Interviewer: The target is a bacterial MoaD/ThiS family protein: MSTGTATVRVELFGVPQLLTGRRQVEVPGRTLREVAGALAREFPALAGSVVDPATGWINGGYLFVVDGRFTRDPSCPVGPESSVLLVSAQAGGAS

The starting antibody Fv is: VH: QVQLVQSGAEVKKPGASVKVSCKAFGYTFTSRYIHWVRQAPGQGLEWVGWINPNSGDTNYAQKFQGRVTMTRDTSISTAYMELSRLRSDDTAVYYCARYGNRDSKSYIWGQGTMVTVSS VL: DIQMTQSPSSVSASVGDRVTIACRASESIEVAVNWYQQRPGKAPQLLIYAAYILESGVPSRFSGSGSGTDFTLTINSLQPEDFATYYCQQFYEDPWTFGGGTKLEIK

Predicted complex (target, then binder):
Amino acid sequence: MSTGTATVRVELFGVPQLLTGRRQVEVPGRTLREVAGALAREFPALAGSVVDPATGWINGGYLFVVDGRFTRDPSCPVGPESSVLLVSAQAGGAS
Amino acid sequence: QVQLVQSGAEVKKPGASVKVSCKAFGYTFTSRYIHWVRQAPGQGLEWVGWINPNSGDTNYAQKFQGRVTMTRDTSISTAYMELSRLRSDDTAVYYCARYGNRDSKSYIWGQGTMVTVSS
Amino acid sequence: DIQMTQSPSSVSASVGDRVTIACRASESIEVAVNWYQQRPGKAPQLLIYAAYILESGVPSRFSGSGSGTDFTLTINSLQPEDFATYYCQQFYEDPWTFGGGTKLEIK
């Protein structure tokens, strides 16, 4: 039935895509906070730059979009059928 | 394959209510929010609100608060939007939409339901 | 509510032209803007997601840019099938709001 730990497909855009070299990744997590932590653990390049190690959450230059909805809620539930995007908040960089 | 099919056009008098249905096909109905958006003839798009089909939670644009009710029946994979105390400026095509399939960010839109409010 | 102001309201252009459509948000919405194309009698279709992400199947002549309050949709080398109305839409917060639209007419 279940294969054990469910994974969430996260599509990466902007700086997260550049730092990982990946367009998409699969990580465990039942909430966005858990997904953010898993991203930082699996992709060390994201730790510090994209995910703040002090808070365990994404830095202010980034945002999640879940199933087409912008959210800042770390407790937002996610699962294998969720569409999760991690995007840079500025497409050409900040000045 | 993924498809939203809406109920047919309605003609209503001012003060009446209308209930538009949106039946979902080809996916797990409770896995995506259903949004409702309307477009008056010759005008732009206006968001009415959303329903989470899993929980039944809703959120409505303030101008519709108190007049709109969004519900769903998960046993038949159908969302509903009911608008009460209709006025002539509620005349519009009403669309339901959900976030697209796993390979697309595009919203999947119903075909639209024309609601005409006239005395 | 966040107001989206779109300009121009209409534009006439020739095949091969570069067309730029602007959208301004009343407050910072970061990159939380989508761009849609709508043909008469049809539902809107997504072109650009989150300011700069090209939707699958959309020709590369379409591009989006901007962040904060000022956003641009660009069509490079306009084609006859691009005749339609274009809308921006913010998804930064509820209620989601749309720009007033830009009708693109081919000369």

Designer: All structures and changes in binding here are computed predictions, and none has been checked by measurement.

Interviewer: With residues numbered sequentially along each chain, the first mutant is VH S31V+N101S+K105H. What happens?

Designer: VH Ser31 grazes target Asp67 and Glu81, VH Asn101 has no stable contact, and VH Lys105 forms a salt bridge with target Glu11 while resting against Leu85. Predicted affinity rises, and this becomes the working design. His105 hydrogen-bonds to Glu11 and keeps the Leu85 contact, while Val31 and Ser101 make no steady contact. Histidine may suit this partly polar, partly hydrophobic spot, but no single mutation can take the credit.

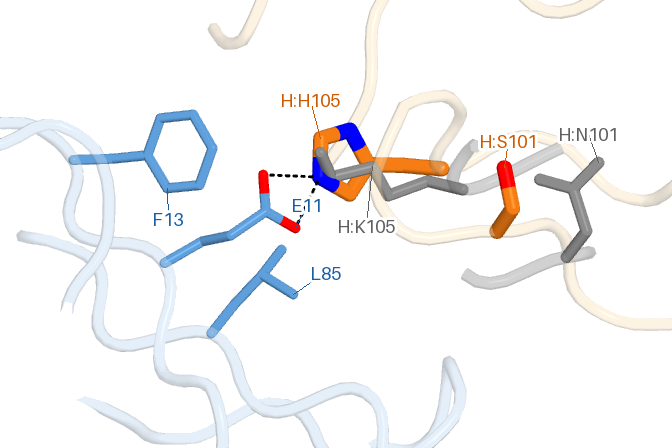
VH K105H and N101S are shown with target Glu11, Phe13 and Leu85, with old side chains gray, new ones orange and target residues blue. Throughout, dashed lines are the polar contacts of just the one model drawn; the description keeps to bonds found in a majority of the models.

Interviewer: What about VH H105M?

Designer: It replaces the histidine touching target Glu11 and Leu85, and is computed to be unfavorable, so His105 stays. The mutant cannot be placed reliably on the target. Methionine cannot supply the hydrogen bond to Glu11, which may be the cost.

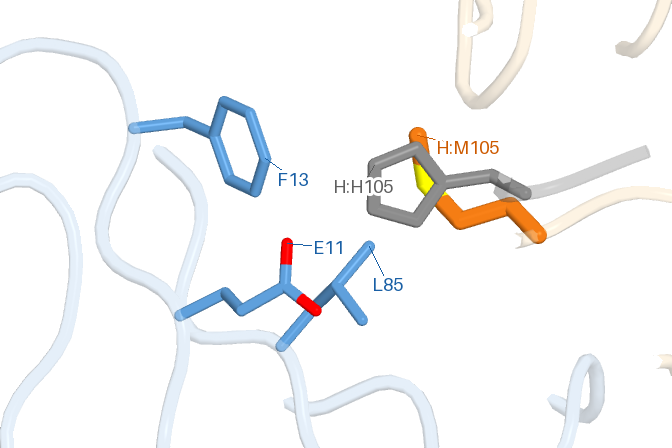
VH H105M is shown with target Glu11, Phe13 and Leu85.

Interviewer: How does VL Y52S fare?

Designer: VL Tyr52 hydrogen-bonds to the backbone of target Ser88. With serine, predicted affinity falls, and the tyrosine is kept. The new contacts are uncertain, though serine is plausibly too short to reach that backbone.

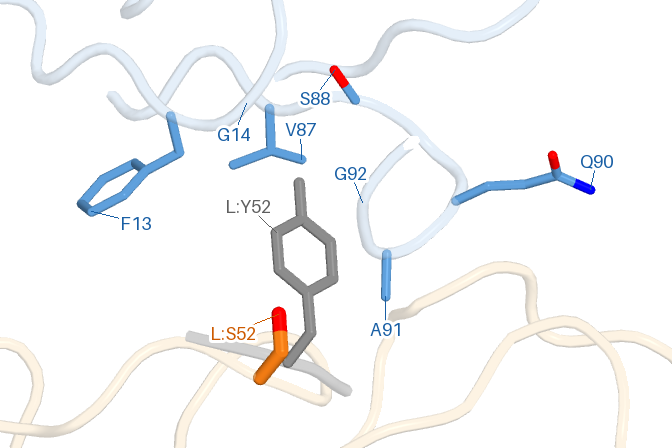
VL Y52S appears with target Phe13, Val87, Ser88 and Ala91.

Interviewer: And VH H105N?

Designer: Again the histidine's contacts with target Glu11 and Leu85 are at stake. This mutant underperforms badly in silico and is dropped. There is no trustworthy model of its complex, but since asparagine can also donate hydrogen bonds, polarity alone seems insufficient. The ring's reach and shape may matter too.

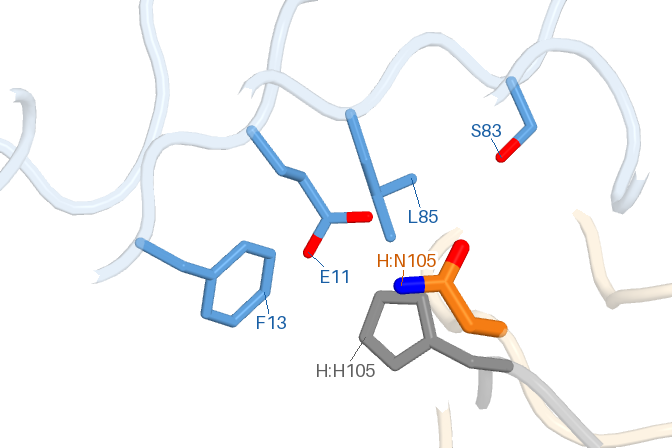
VH H105N is overlaid on the working design's pose, beside target Glu11, Phe13, Ser83 and Leu85.

Interviewer: What does VL A32V do?

Designer: VL Ala32 has no lasting contact with the target. Predicted affinity rises sharply with valine, which joins the working design. Val32 sits against target Phe70, probably filling space that alanine leaves empty. Elsewhere, VH Tyr33 gains a hydrogen bond to target Arg69 and VL Tyr52 meets target Val87, while VL Phe91 loses its contact with Phe70.

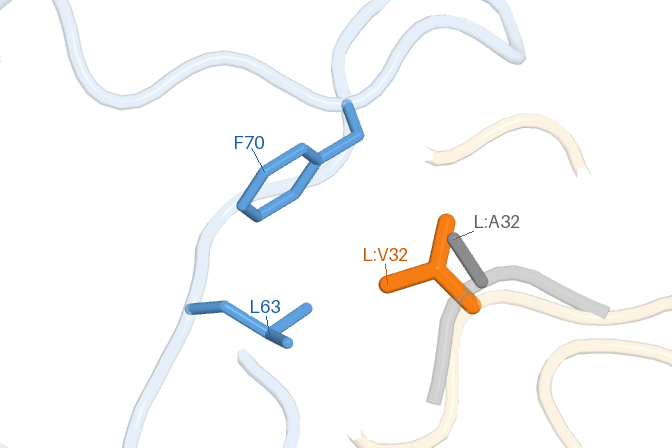
VL A32V is shown with target Leu63 and Phe70.

Interviewer: What comes of VL F91T?

Designer: VL Phe91 now lies against target Val65 and Gly68. The mutation is computed to be strongly unfavorable and is not kept. Thr91 trades that packing for a hydrogen bond to the Gly68 backbone, and the recently gained contacts of VH Tyr33 and VL Tyr52 disappear. Others form, including a salt bridge from VL Asp94 to target Arg69, but they apparently cannot make up for the ring.

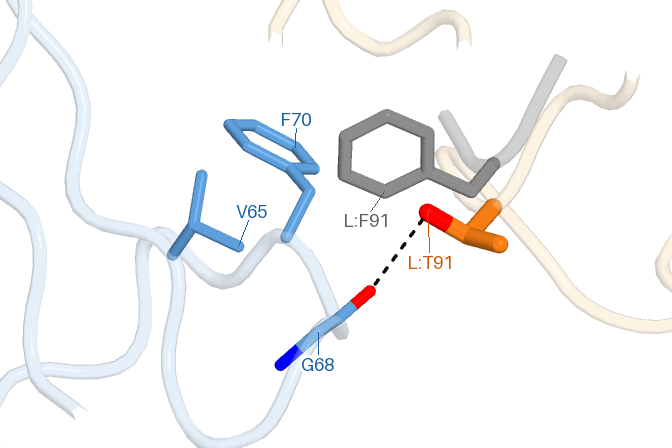
VL F91T appears with target Val65, Gly68 and Phe70.

Interviewer: What about VL Y52T?

Designer: The tyrosine touches target Val87 and bonds to the Ser88 backbone. Threonine is expected to reduce affinity greatly, so Tyr52 remains. Thr52 contacts target Ala91 instead. Together with the serine result, this suggests the position needs a long side chain, and a hydroxyl on a short one does not serve.

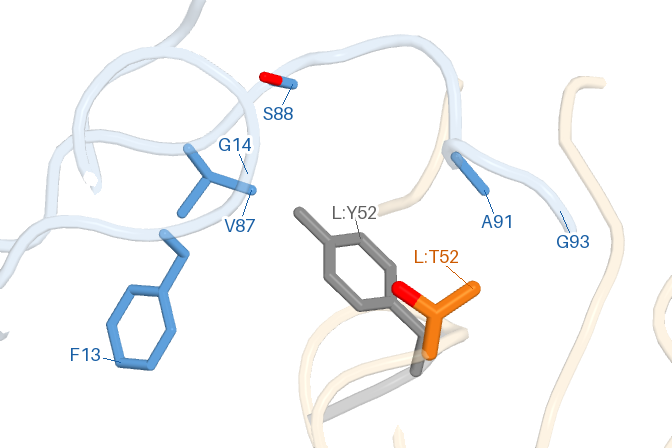
VL Y52T is shown with target Phe13, Val87, Ser88 and Ala91.

Interviewer: How does VH W50E compare?

Designer: VH Trp50 only brushes target Arg69. Predicted affinity is essentially unchanged, and the working design keeps tryptophan. Glu50 forms a salt bridge with Arg69 and VL Phe91 regains target Phe70, but VH Tyr33 loses its hydrogen bond to Arg69. The gains and losses may simply cancel.

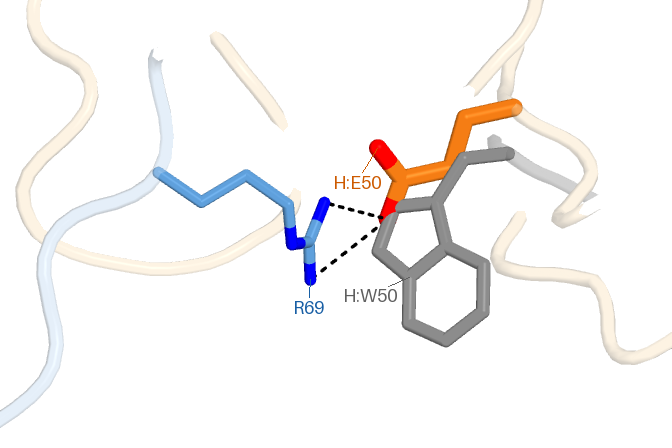
VH W50E appears beside target Arg69.

Interviewer: And VL E30D?

Designer: VL Glu30 forms a salt bridge with target Arg72 and leans on Leu63. The mutant underperforms in silico, so glutamate stays. Asp30 makes both of the same contacts, so they do not explain the result.

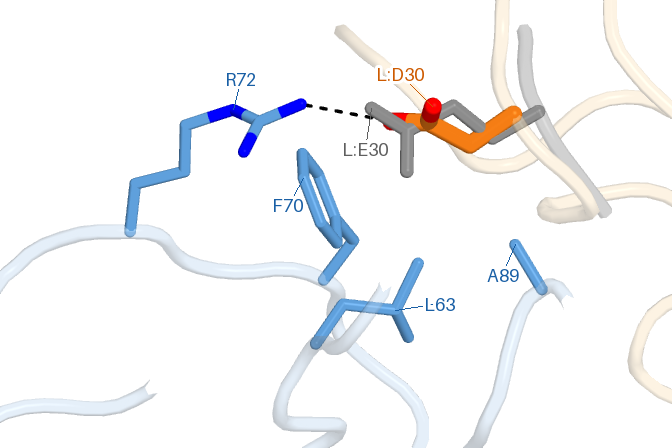
VL E30D is shown with target Leu63, Phe70, Arg72 and Ala89.

Interviewer: What happens with VH Y99N?

Designer: VH Tyr99 lies across target Asp67, Gly68 and Ser83, and hydrogen-bonds to Ser83. Predicted affinity falls steeply, and the mutation is discarded. Asn99 touches only Asp67, bonding to its backbone. VH Tyr33 also loses its bond to target Arg69, although VL Ile53 gains target Val87. The smaller residue probably cannot cover the surface that tyrosine spans.

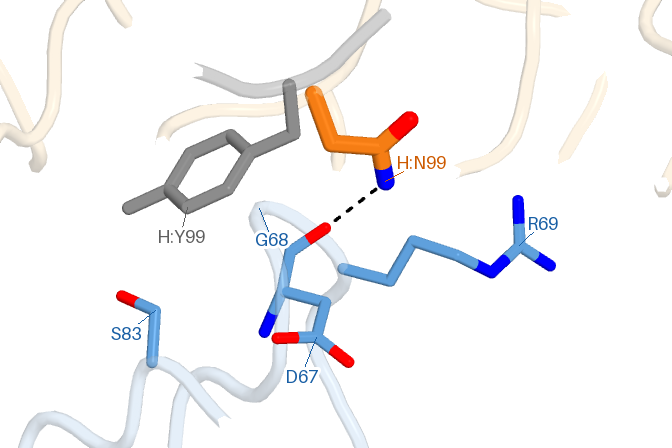
VH Y99N appears with target Asp67, Gly68, Arg69 and Ser83.

Interviewer: What does VL Y49F do?

Designer: VL Tyr49, a framework residue, rests on target Leu85. Removing its hydroxyl is expected to enhance affinity, and Phe49 enters the working design. Its ring touches target Phe13 as well as Leu85, so a fully nonpolar side chain likely suits this hydrophobic patch better. Packing also appears between VH His105 and target Glu11, VL Ile53 and target Val87, and VL Phe91 and target Phe70, while VL Glu30 loses target Leu63.

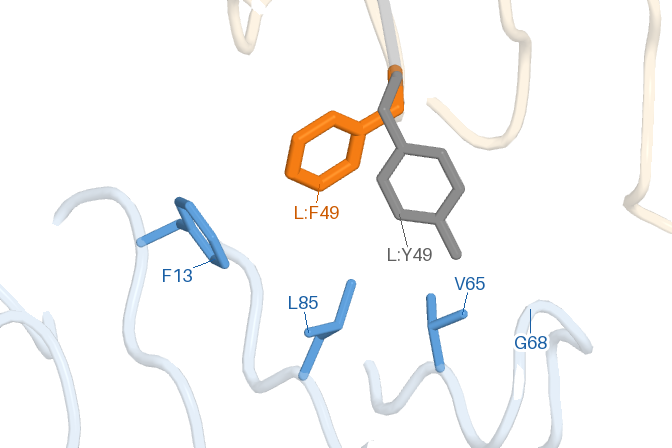
VL Y49F is shown with target Phe13, Val65, Gly68 and Leu85.

Interviewer: How about VL F91N?

Designer: In this working design, VL Phe91 contacts target Val65 and Phe70. The mutant underperforms by a wide margin in silico and is set aside. Asn91 bonds to the target Gly68 backbone, and VL Tyr52 and Ile53 both lose target Val87, despite some new contacts elsewhere. As with threonine, a hydrogen bond seems a poor exchange for aromatic packing.

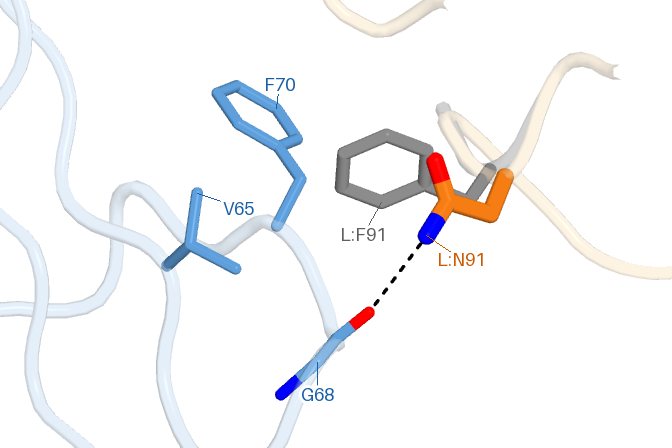
VL F91N appears with target Val65, Gly68 and Phe70.

Interviewer: What about the combination VH D103F + VL V32T + VL F91N?

Designer: VH Asp103 forms a salt bridge with target Arg9, VL Val32 touches target Phe70, and VL Phe91 touches target Val65 and Phe70. The combination is computed to be highly unfavorable, and none of it is kept. Phe103 lies against Arg9 without the charge pairing, Thr32 and Asn91 both touch Phe70, and Asn91 bonds to the target Gly68 backbone. F91N alone already causes a large predicted loss, so the effects of the other two remain unclear.

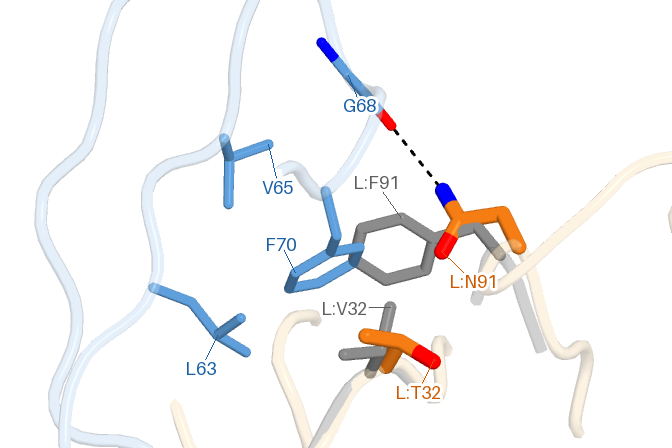
VL F91N and V32T are shown with target Leu63, Val65, Gly68 and Phe70.

Interviewer: And VH Y99F + VH H105N + VL F49Y?

Designer: VH Tyr99 covers target Asp67, Gly68 and Ser83, VH His105 engages target Glu11 and Leu85, and VL Phe49 meets target Phe13 and Leu85. Predicted affinity falls sharply, leaving the working design as it is. Phe99 only skims Asp67 and Gly68, Asn105 hardly reaches Leu85, and Tyr49 contacts target Val65 and Leu85. The separate comparisons at VH 105 and VL 49 already point toward a loss, so this does not establish how much the Tyr99 hydroxyl matters.

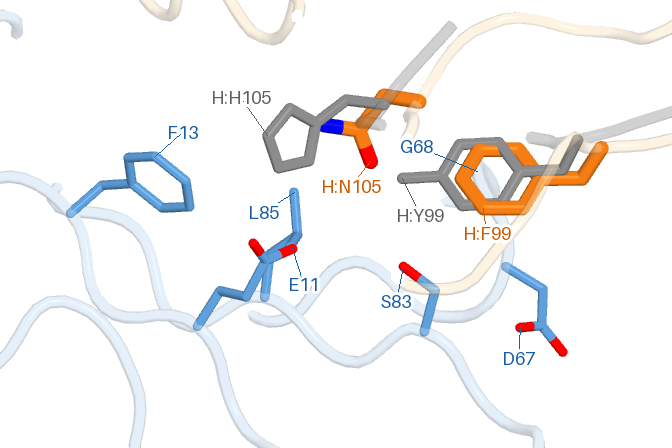
VH Y99F and H105N appear with target Glu11, Asp67, Gly68, Ser83 and Leu85.

Interviewer: How does VL F91M fare?

Designer: It removes the ring lying against target Val65 and Phe70, and is expected to reduce affinity greatly, so Phe91 stays. Met91 touches target Gly68 instead. VL Tyr52 and Ile53 lose target Val87, while VL Glu30 regains target Leu63 and VL Asp94 pairs with target Arg69. Methionine is hydrophobic too, which suggests that this site favors the ring's size and flat shape.

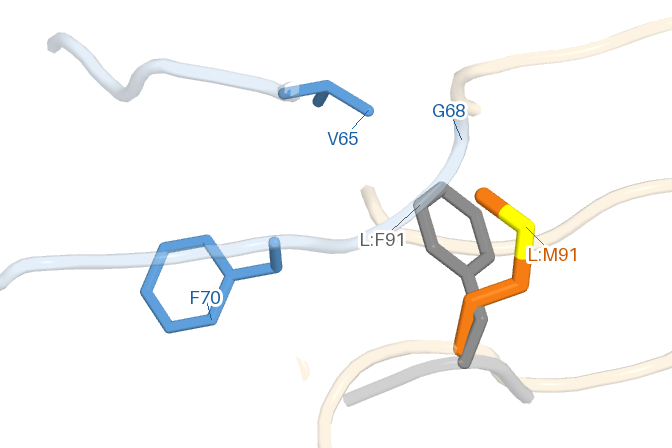
VL F91M is shown with target Val65, Gly68 and Phe70.

Interviewer: Which design comes out best overall?

Designer: The one carrying VH S31V+N101S+K105H and VL A32V+Y49F. It far outperforms the starting design in silico, and its interface is modelled with confidence. Its sequence is: VH: QVQLVQSGAEVKKPGASVKVSCKAFGYTFTVRYIHWVRQAPGQGLEWVGWINPNSGDTNYAQKFQGRVTMTRDTSISTAYMELSRLRSDDTAVYYCARYGSRDSHSYIWGQGTMVTVSS VL: DIQMTQSPSSVSASVGDRVTIACRASESIEVVVNWYQQRPGKAPQLLIFAAYILESGVPSRFSGSGSGTDFTLTINSLQPEDFATYYCQQFYEDPWTFGGGTKLEIK

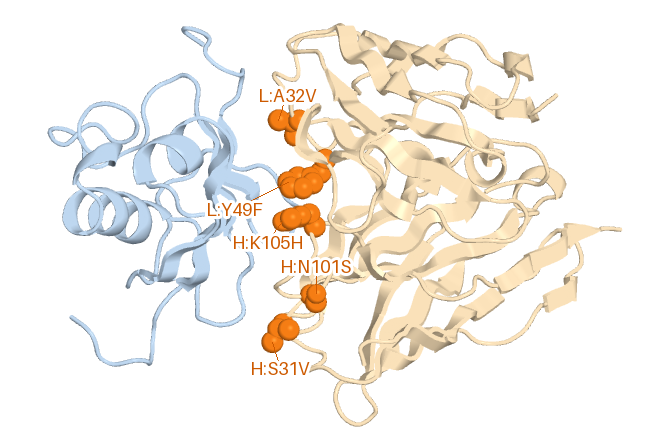
The whole final complex shows the target in pale blue and the binder in pale orange, with side chains that differ from the start as orange spheres.

Interviewer: So what does this target want from a binder?

Designer: The predictions favor nonpolar side chains fitted to the target's hydrophobic strand residues and the loop residue Phe70. In VL, that means valine at 32 against Phe70, phenylalanine at 91 against Val65 and Phe70, and phenylalanine at 49 against Phe13 and Leu85.

Where the surface offers polar groups, they favor rings that can also hydrogen-bond: VL Tyr52 at target Val87 and Ser88, VH Tyr99 across target Asp67, Gly68 and Ser83, and VH His105 at target Glu11 and Leu85. Salt bridges complete the modelled interface. VL Glu30, preferred over aspartate, pairs with target Arg72. VH Arg32 and Asp103 pair with target Asp67 and Arg9, respectively, though neither is tested alone.

The predictions argue against replacing the rings at VL 52 and 91 or VH 99 and 105 with smaller or flexible side chains. They also caution against counting on a new hydrogen bond or salt bridge when it comes at the expense of existing contacts.